# Nanobody substitutions against glycine cleavage system protein R

The starting design is a nanobody modelled against glycine cleavage system protein R from Propionibacteriaceae, possibly a single domain of it. Its CDR loops lie across the target's strands, while framework residues meet a neighbouring loop. All structures and binding effects here are computed, and none has been checked by experiment.

Target sequence: MAHLILTLIGEDRPGLVQSVAEVVSAHAGNWERSQLAHLAGQFAGLVEVGVDNDQADDLVAALRGLEGLEVTLRTGRATEAPPPARRIVLDLVGNDRLGIVADVTSALAARGANIERLETTTEEAPMAGGSIFRARVEASVVDRAELADLTQALEDLAGELMVDLEVTDADPDSLL

Starting nanobody: EVQLVESGGGLVQAGGSLRLSCVASGIDIDKKLLAWYRQPPGNERDWVATIFGDKTEYADSVKGRFTVSRDNAKNTLYLQMNSLEPEDTATYYCWDPRNRIWGQGTLVTVSS

Predicted starting complex, target first:
């Protein structure tokens, strides 16, 4: 069995995900993990599909035949999940300014945190208030000692950036 | 659930002072980003002031006359308004951008 990692991007339209799912099913593919989003008129994301090795090339060819969709393939083997890392969620809100994502992600990287999901938006503040930036970061930290240092660094950074930051430990056992 | 309740509005003569309160529930306001807005009659809401942790910013039209502060023990945001002018007549709202929550507002009327 092959595990295909597909990236896809194309203009969003009704039935696009259905068309992809139908192609996967027609090749006896198992739709496993996926993260997909519509953003600014584009539909994009990652899909993991399990499929027999003898069907993999035909599946990819069929996906690439879908109108208006760009598909990139990675093949790989299933790997064991690493031991659970401490998971955290960052929620930040503040005035939009250049460099917030870079600063936050640099603080995470410096302390060995892996970003699992990052979602950002900007919205106009009500009337003459400028723009509000929001970010939700889901990250994992392998070393528990690094978590305390990371939390302090993020709080310091929030003060410098003048953002409202909440850090939540997403592991239920860590609700101490 | 987050709620913001403004109070302290009323009728005041030009040159007077008034202090507005915004009592929060469902959140701890310590170090939160919170703001005051106002809506003059027949107009859209205008930004008045923002507080970020220990720092404050003000619209030019109120700078030097208005002061934002918070009392963490009472979970309350304040707007101290001095040297009021008829142009300050508006419904005043507090706003929590994190939760996208507005208060119901408190009316301030400044008579000439």
């Amino acid at each position: 069995m092959a595990h295909l990692i597909l990236t896809l991007i194309g203009e969003d339209r009704p039935g696009l995900v259905q068309s992809v799912a139908e192609v996967v099913s027609a090749h006896a593919g198992n739709w496993e993990r996926s993260q997909l989003a519509h953003l600014a008129g584009q539909f994009a994301g990652l899909v993991e599909v399990g499929v027999d090795n003898d069907q993999a090339d035909d599946l990819v060819a069929a996906l690439r035949g879908l109108e208006g969709l760009e598909v990139t393939l990675r093949t790989g083997r299933a790997t064991e999940a690493p031991p659970p890392a401490r998971r955290i969620v960052l929620d930040l809100v503040g005035n939009d300014r250049l460099g917030i994502v870079a600063d936050v992600t640099s603080a995470l990287a410096a302390r060995g945190a892996n970003i699992e999901r990052l979602e950002t938006t900007t919205e106009e503040a009500p009337m003459a208030g400028g723009s509000i930036f929001r970010a939700r970061v889901e990250a994992s930290v392998v070393d528990r000692a690094e978590l305390a240092d990371l939390t302090q660094a993020l709080e310091d950074l929030a003060g410098e950036l003048m953002v409202d930051l909440e850090v939540t430990d997403a592991d239920p056992d860590s609700l101490l | 659930e987050v709620q913001l309740v403004e109070s302290g509005g009323g009728l005041v003569q030009a040159g007077g002072s008034l202090r507005l309160s915004c009592v929060a529930s469902g959140i701890d306001i310590d170090k939160k980003l919170l703001a005051w807005y106002r809506q003059p009659p027949g107009n859209e809401r205008d930004w008045v002031a923002t507080i970020f942790g220990d720092k404050t910013e003000y619209a030019d039209s109120v700078k030097g006359r208005f002061t934002v502060s918070r009392d963490n023990a009472k979970n309350t945001l304040y707007l101290q308004m001095n040297s009021l002018e008829p142009e300050d007549t508006a419904t005043y709202y507090c706003w929590d951008p994190r939760n996208r929550i507005w208060g119901q507002g408190t009316l301030v009327t400044v008579s000439s």

Numbering runs sequentially along each chain, without an antibody scheme. In the nanobody, K32 and R98 form salt bridges with the target's acidic patch around D164 and E166, and R100 pairs with target E123. Nanobody L33 rests on target G94 and D164, F52 and K55 on target M162, and Y37, W95 and W102 on target P126.

Each candidate is built on the running best and compared with it. Substituted residues always belong to the nanobody.

## 1. P97→A and R98→M

In CDR3, P97 rests on target V93. R98 forms salt bridges with target D164 and E166 and hydrogen-bonds to the backbone at D91 and D164. The predicted effect is positive, and the pair enters the running best.

A97 keeps the V93 contact and a backbone hydrogen bond to target R134. M98 gives up the salt bridges but packs more broadly, against target D91, L92, V93, D164, L165 and E166. A flexible, nonpolar chain may suit this space between strands, although neither substitution is isolated.

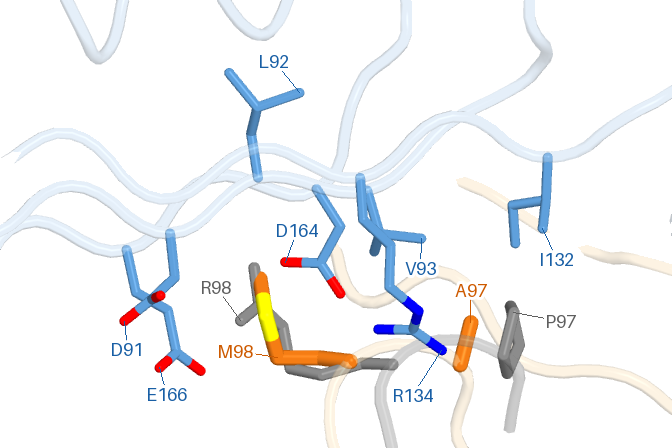
P97→A and R98→M near target V93, R134 and E166, with old side chains gray, new ones orange and target residues blue. Here and below, any dashes link polar atoms that lie close in one sampled model; the text counts only contacts that most of the models share.

## 2. L33→E and E57→Y

L33, in CDR1, makes a backbone hydrogen bond to target D164, and E57, in CDR2, grazes target N95. The candidate ranks far worse and yields no reliable binding geometry. A glutamate beside D164 could be repelled, but the tyrosine may also contribute.

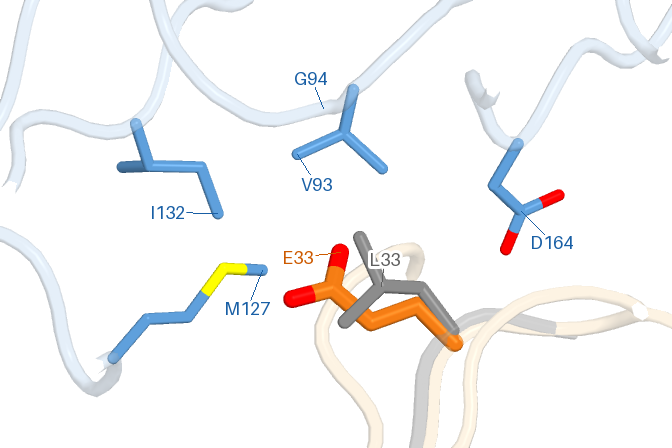
L33→E overlaid on the earlier pose, near target V93, G94 and D164.

## 3. K32→R and M98→D

K32, in CDR1, pairs with target D164 and E166, while M98 lies across the strands there. The calculation strongly disfavors the combination and cannot place it with confidence. Arginine preserves the charge, so the likelier cause is an aspartate introduced among the target's own carboxylates.

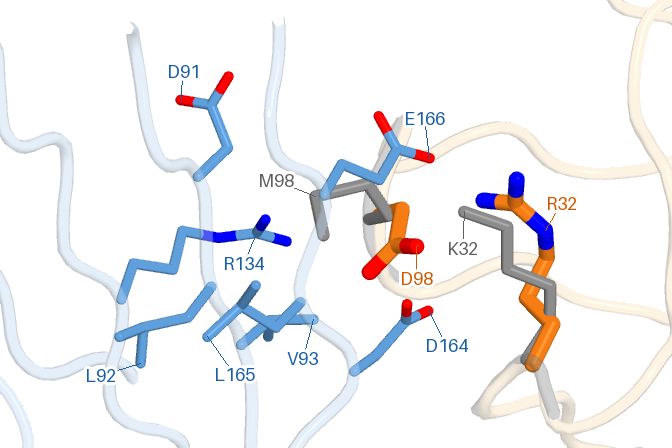
K32→R and M98→D overlaid on the earlier pose, near target D91, D164 and E166.

## 4. A97→N

A97 touches target V93, and its backbone bonds to target R134. This single substitution is predicted to weaken binding greatly, leaving no dependable pose. Since proline and alanine both fit, the site probably needs a compact, nonpolar residue.

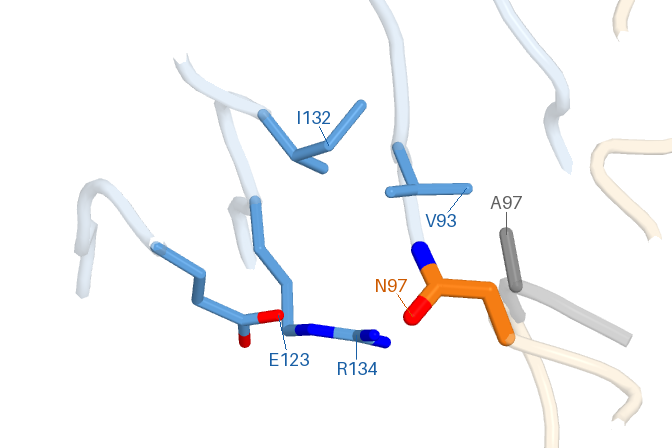
A97→N among target V93, E123, I132 and R134.

## 5. L33→N and E57→K

L33 is backbone-bonded to target D164, and E57 only brushes target N95. The modelled interface deteriorates.

N33 keeps the backbone bond, packs against D164 and adds a hydrogen bond to the backbone of target M162, which K57 also touches. These added contacts do not explain the decline; the cost of burying a polar amide is one possibility.

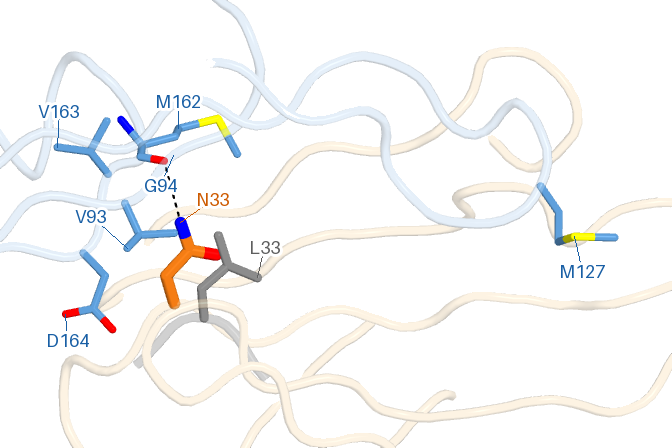
N33 from L33→N beside target G94, M162 and D164.

## 6. K32→E and T50→S

K32 supplies salt bridges to target D164 and E166, whereas T50, in CDR2, has marginal contact with target M127. The predicted effect is strongly negative, and the binding mode becomes uncertain. Reversing the charge opposite an acidic patch seems a more likely cause than removing threonine's methyl group.

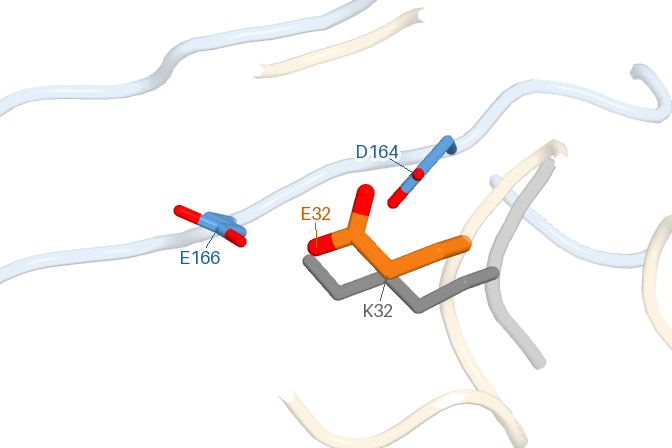
K32→E overlaid on the earlier pose, facing target D164 and E166.

## 7. A97→D and M98→V

Both original residues contact target V93, with M98 extending to the strand at D164–E166. This candidate ranks much worse, with no credible placement. Aspartate puts a charge where asparagine already fares poorly, and valine lacks methionine's reach, so either could be responsible.

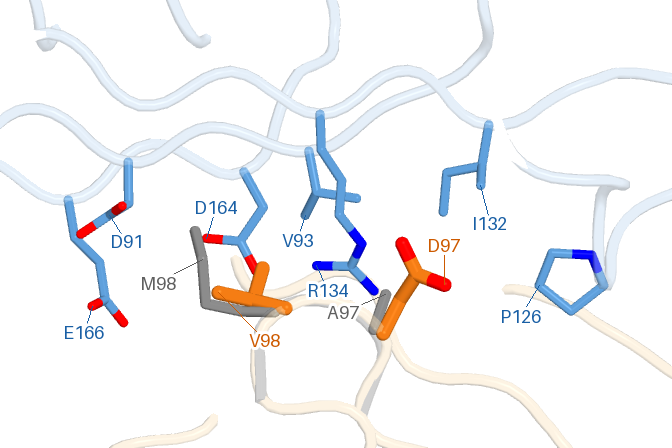
A97→D and M98→V overlaid on the earlier pose, near target V93, R134 and D164.

## 8. L33→N and W95→F

L33 bonds through its backbone to target D164, and W95, in CDR3, lies against target P126 and I132. The pair is heavily disfavored by the calculation, which finds no convincing pose. N33 retains a pose in candidate 5, so the smaller ring may add to the damage, though the accompanying E57→K is also absent here.

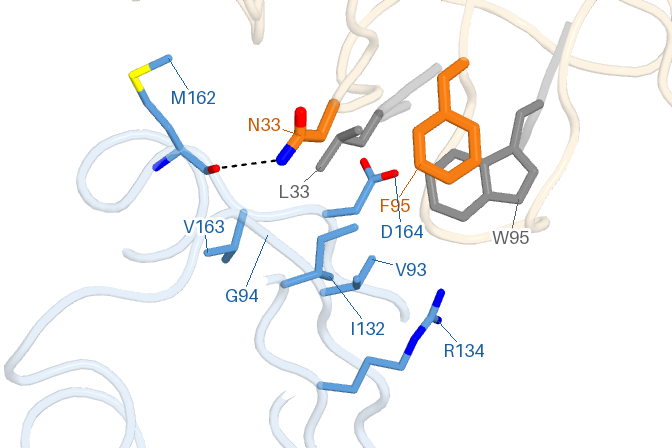
L33→N and W95→F near target V93, I132 and D164.

## 9. L33→F and M98→S

L33 adjoins target D164, and M98 covers the surface from target V93 to E166. Predicted binding weakens sharply, and no pose can be trusted. Serine is probably too short to replace methionine's packing; the phenylalanine's share is unknown.

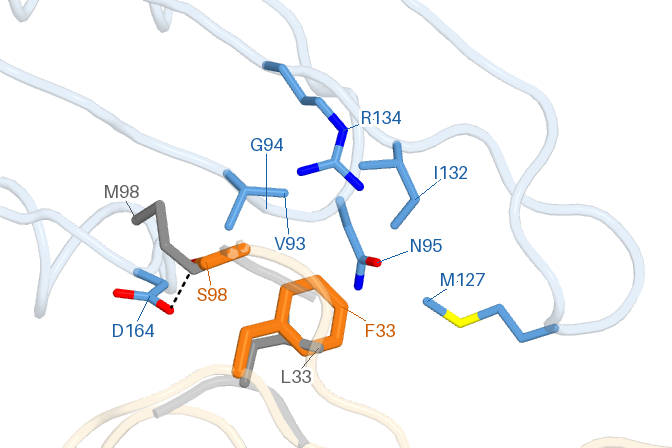
L33→F and M98→S near target V93, G94 and D164.

## 10. F52→V

F52, in CDR2, sits against target M162, V163 and D164. The modelled interface improves, and valine is carried forward.

V52 keeps the contacts with M162 and V163 but no longer reaches D164 in this model. With no contact gained, the reason is uncertain. A smaller hydrophobic side chain may let CDR2 settle more easily against the target loop.

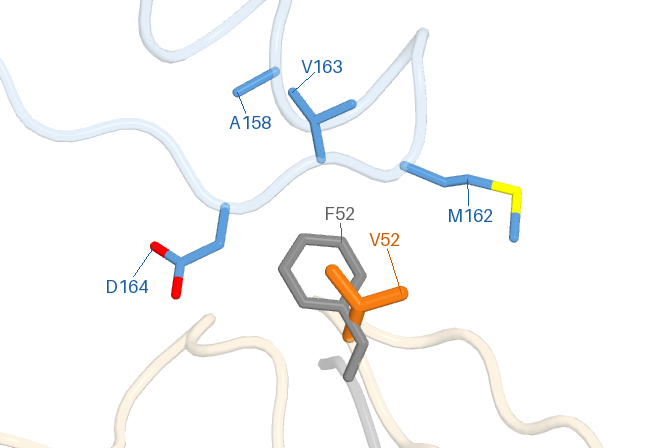
F52→V beside target M162, V163 and D164.

## 11. L33→Y and W95→I

In the current running best, L33 packs against target G94 and D164, while W95 only skims target I132 and R134. The candidate ranks about level and is not retained.

Y33 extends to target V93 and N95, hydrogen-bonding to the latter, while I95 has no persistent contact. A gain may offset a loss, or both may be neutral. Position 33 can apparently accommodate a ring in this setting.

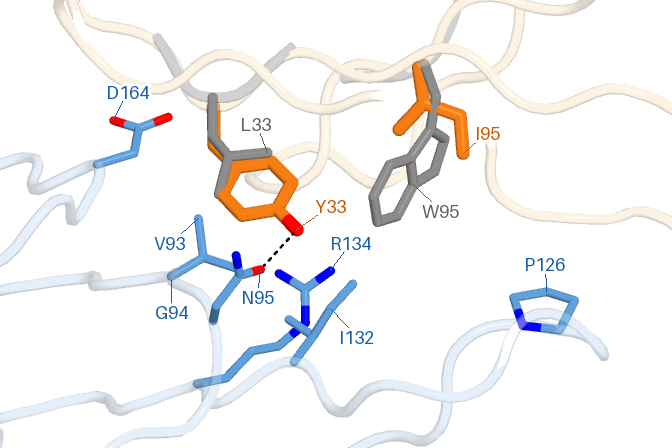
L33→Y and W95→I near target G94, N95 and I132.

## 12. L33→I and K55→N

L33 contacts target G94 and D164, and K55, in CDR2, leans on target M162. The predicted effect is negative.

I33 touches V93 instead of G94, N55 still meets M162, and nanobody V52 loses target V163. Isoleucine's branching near the backbone may shift the fit, though the shorter residue at 55 could also matter.

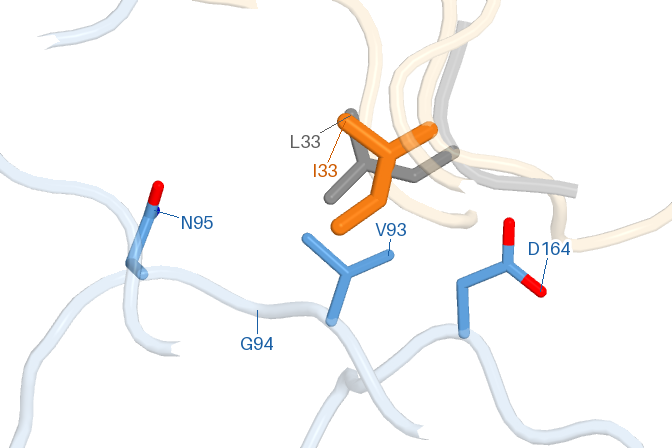
L33→I beside target V93, G94 and D164.

## 13. M98→K and R100→K

M98 spans the target's strands, and R100, in CDR3, pairs with target E123 while lying against the like-charged R134. The modelled interface deteriorates markedly.

K100 reproduces arginine's contacts. K98 keeps V93 and forms a salt bridge with target E166, but sheds most of methionine's packing, and nanobody K32 loses its own bridge to E166. The lysines may compete for that carboxylate. As in candidate 1, packing at 98 appears more valuable than charge pairing.

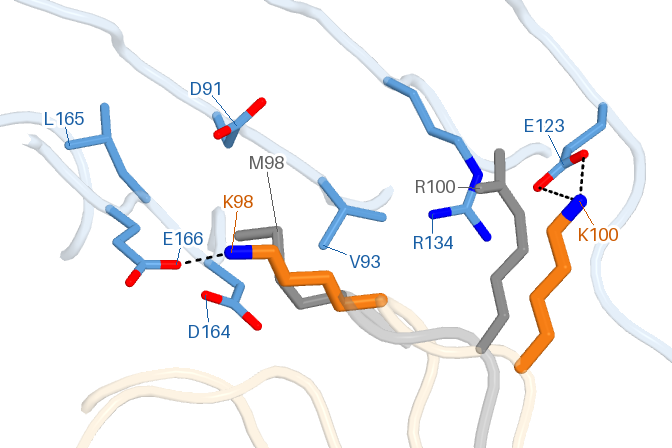
M98→K and R100→K near target E123, R134 and E166.

## 14. L33→D

L33 packs against target G94 and D164 and bonds to the latter through its backbone. The substitution ranks far worse.

D33 keeps the backbone bond and still touches D164, but loses G94. Elsewhere, nanobody W47 leaves target A128 and E57 meets target M162. This isolated change suggests a heavy cost for replacing nonpolar packing with a carboxylate beside another carboxylate.

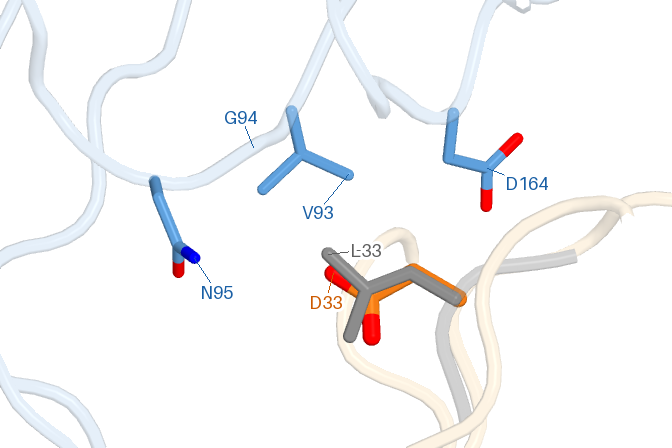
L33→D near target G94, N95 and D164.

## 15. G53→R and D54→G

Neither CDR2 residue has a consistent contact with the target. The pair is predicted to strengthen binding and joins the running best.

R53 reaches a target helix, forming a salt bridge with E155, hydrogen-bonding to the backbone of A158 and V163, and packing against A158, G159 and M162. G54 just grazes M162. Nanobody K31 also gains a bridge to E155, and L33 picks up target V93. Arginine plausibly drives the gain, but removing aspartate's charge or freeing the loop with glycine may help.

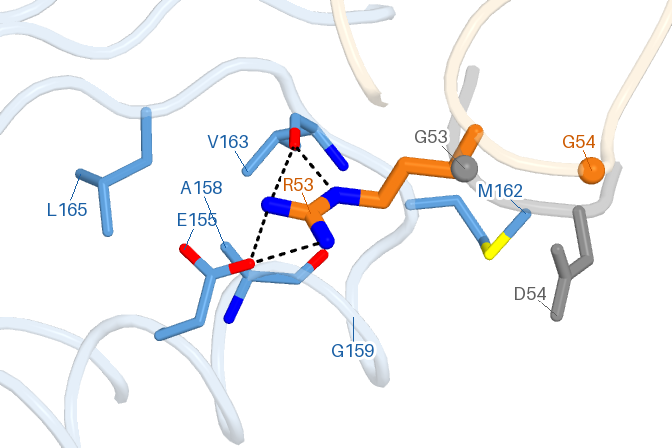
G53→R and D54→G near target E155, A158 and M162.

## 16. L33→S and R100→Y

L33 now covers target V93, G94 and D164, and R100 pairs with target E123. The calculation disfavors this candidate by a wide margin.

S33 retains only D164, and Y100 trades the salt bridge for hydrogen bonds to target E123 and R134. Nanobody R53 loses part of its hold around the helix, while W95 and W102 gain target P126. The nanobody may be shifting as its packing and charge pairing diminish.

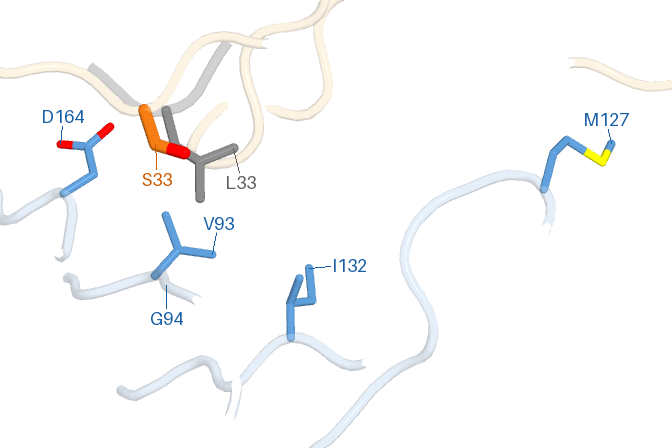
L33→S near target V93, G94 and D164.

## 17. R53→D and R100→W

The arginines form salt bridges with target E155 and E123, respectively. Replacing them is predicted to weaken binding.

D53 only brushes target G159, and W100 scarcely reaches E123 and R134. Nanobody K31 also loses its bridge to E155. Both sites seem to prefer a long, positive side chain, though their contributions cannot be separated.

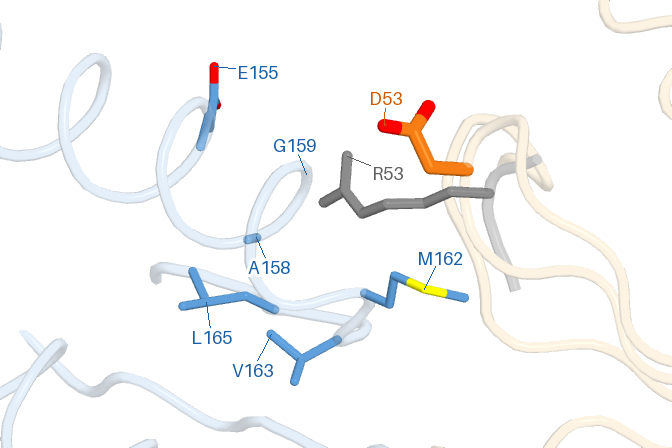
R53→D near target E155, A158 and G159.

## 18. G54→R and K55→R

G54 lightly touches target M162, and K55 rests against it. The predicted effect is essentially neutral, so the running best stands. Both arginines pack against M162 without forming a salt bridge, which may explain why the extra charge brings little.

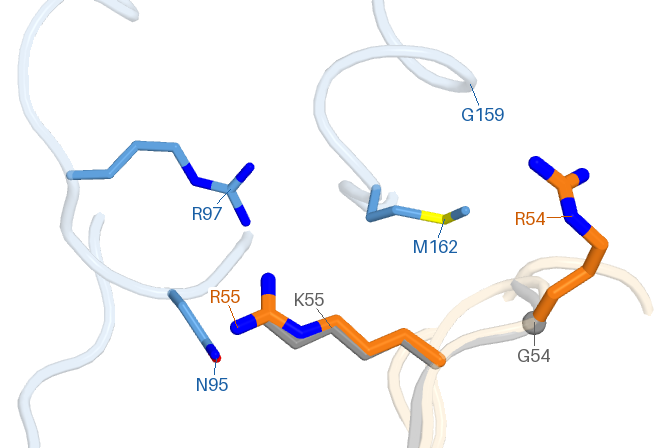
G54→R and K55→R near target G159 and M162.

## The final design and what the target wants

The overall best is candidate 15, carrying F52→V, G53→R, D54→G, P97→A and R98→M. It ranks far better than the start, and its predicted interface is moderately confident.

Final nanobody: EVQLVESGGGLVQAGGSLRLSCVASGIDIDKKLLAWYRQPPGNERDWVATIVRGKTEYADSVKGRFTVSRDNAKNTLYLQMNSLEPEDTATYYCWDAMNRIWGQGTLVTVSS

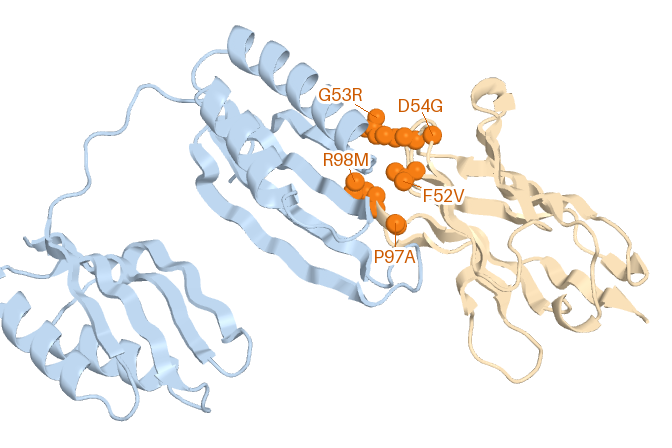
The final complex, with the target pale blue, the nanobody pale orange and side chains that differ from the start as orange spheres.

The predictions favor a nonpolar centre on the target's strands: a compact residue at nanobody position 97, a long, uncharged methionine at 98, and leucine at 33, where tyrosine may be tolerated. At 52, valine is preferred to phenylalanine beside target M162 and V163.

Around that centre, they favor positive side chains with acidic partners: nanobody K32 facing target D164 and E166, K31 and R53 facing E155, and R100 facing E123. Further arginines at 54 and 55 offer no evident benefit.

The changes to avoid are acidic residues at nanobody positions 32, 33, 53, 97 and 98, small polar residues at 33 or 97, and shortening or charging 98. The evidence is clearest for A97→N and L33→D, which are tested alone; the rest is inferred from paired substitutions.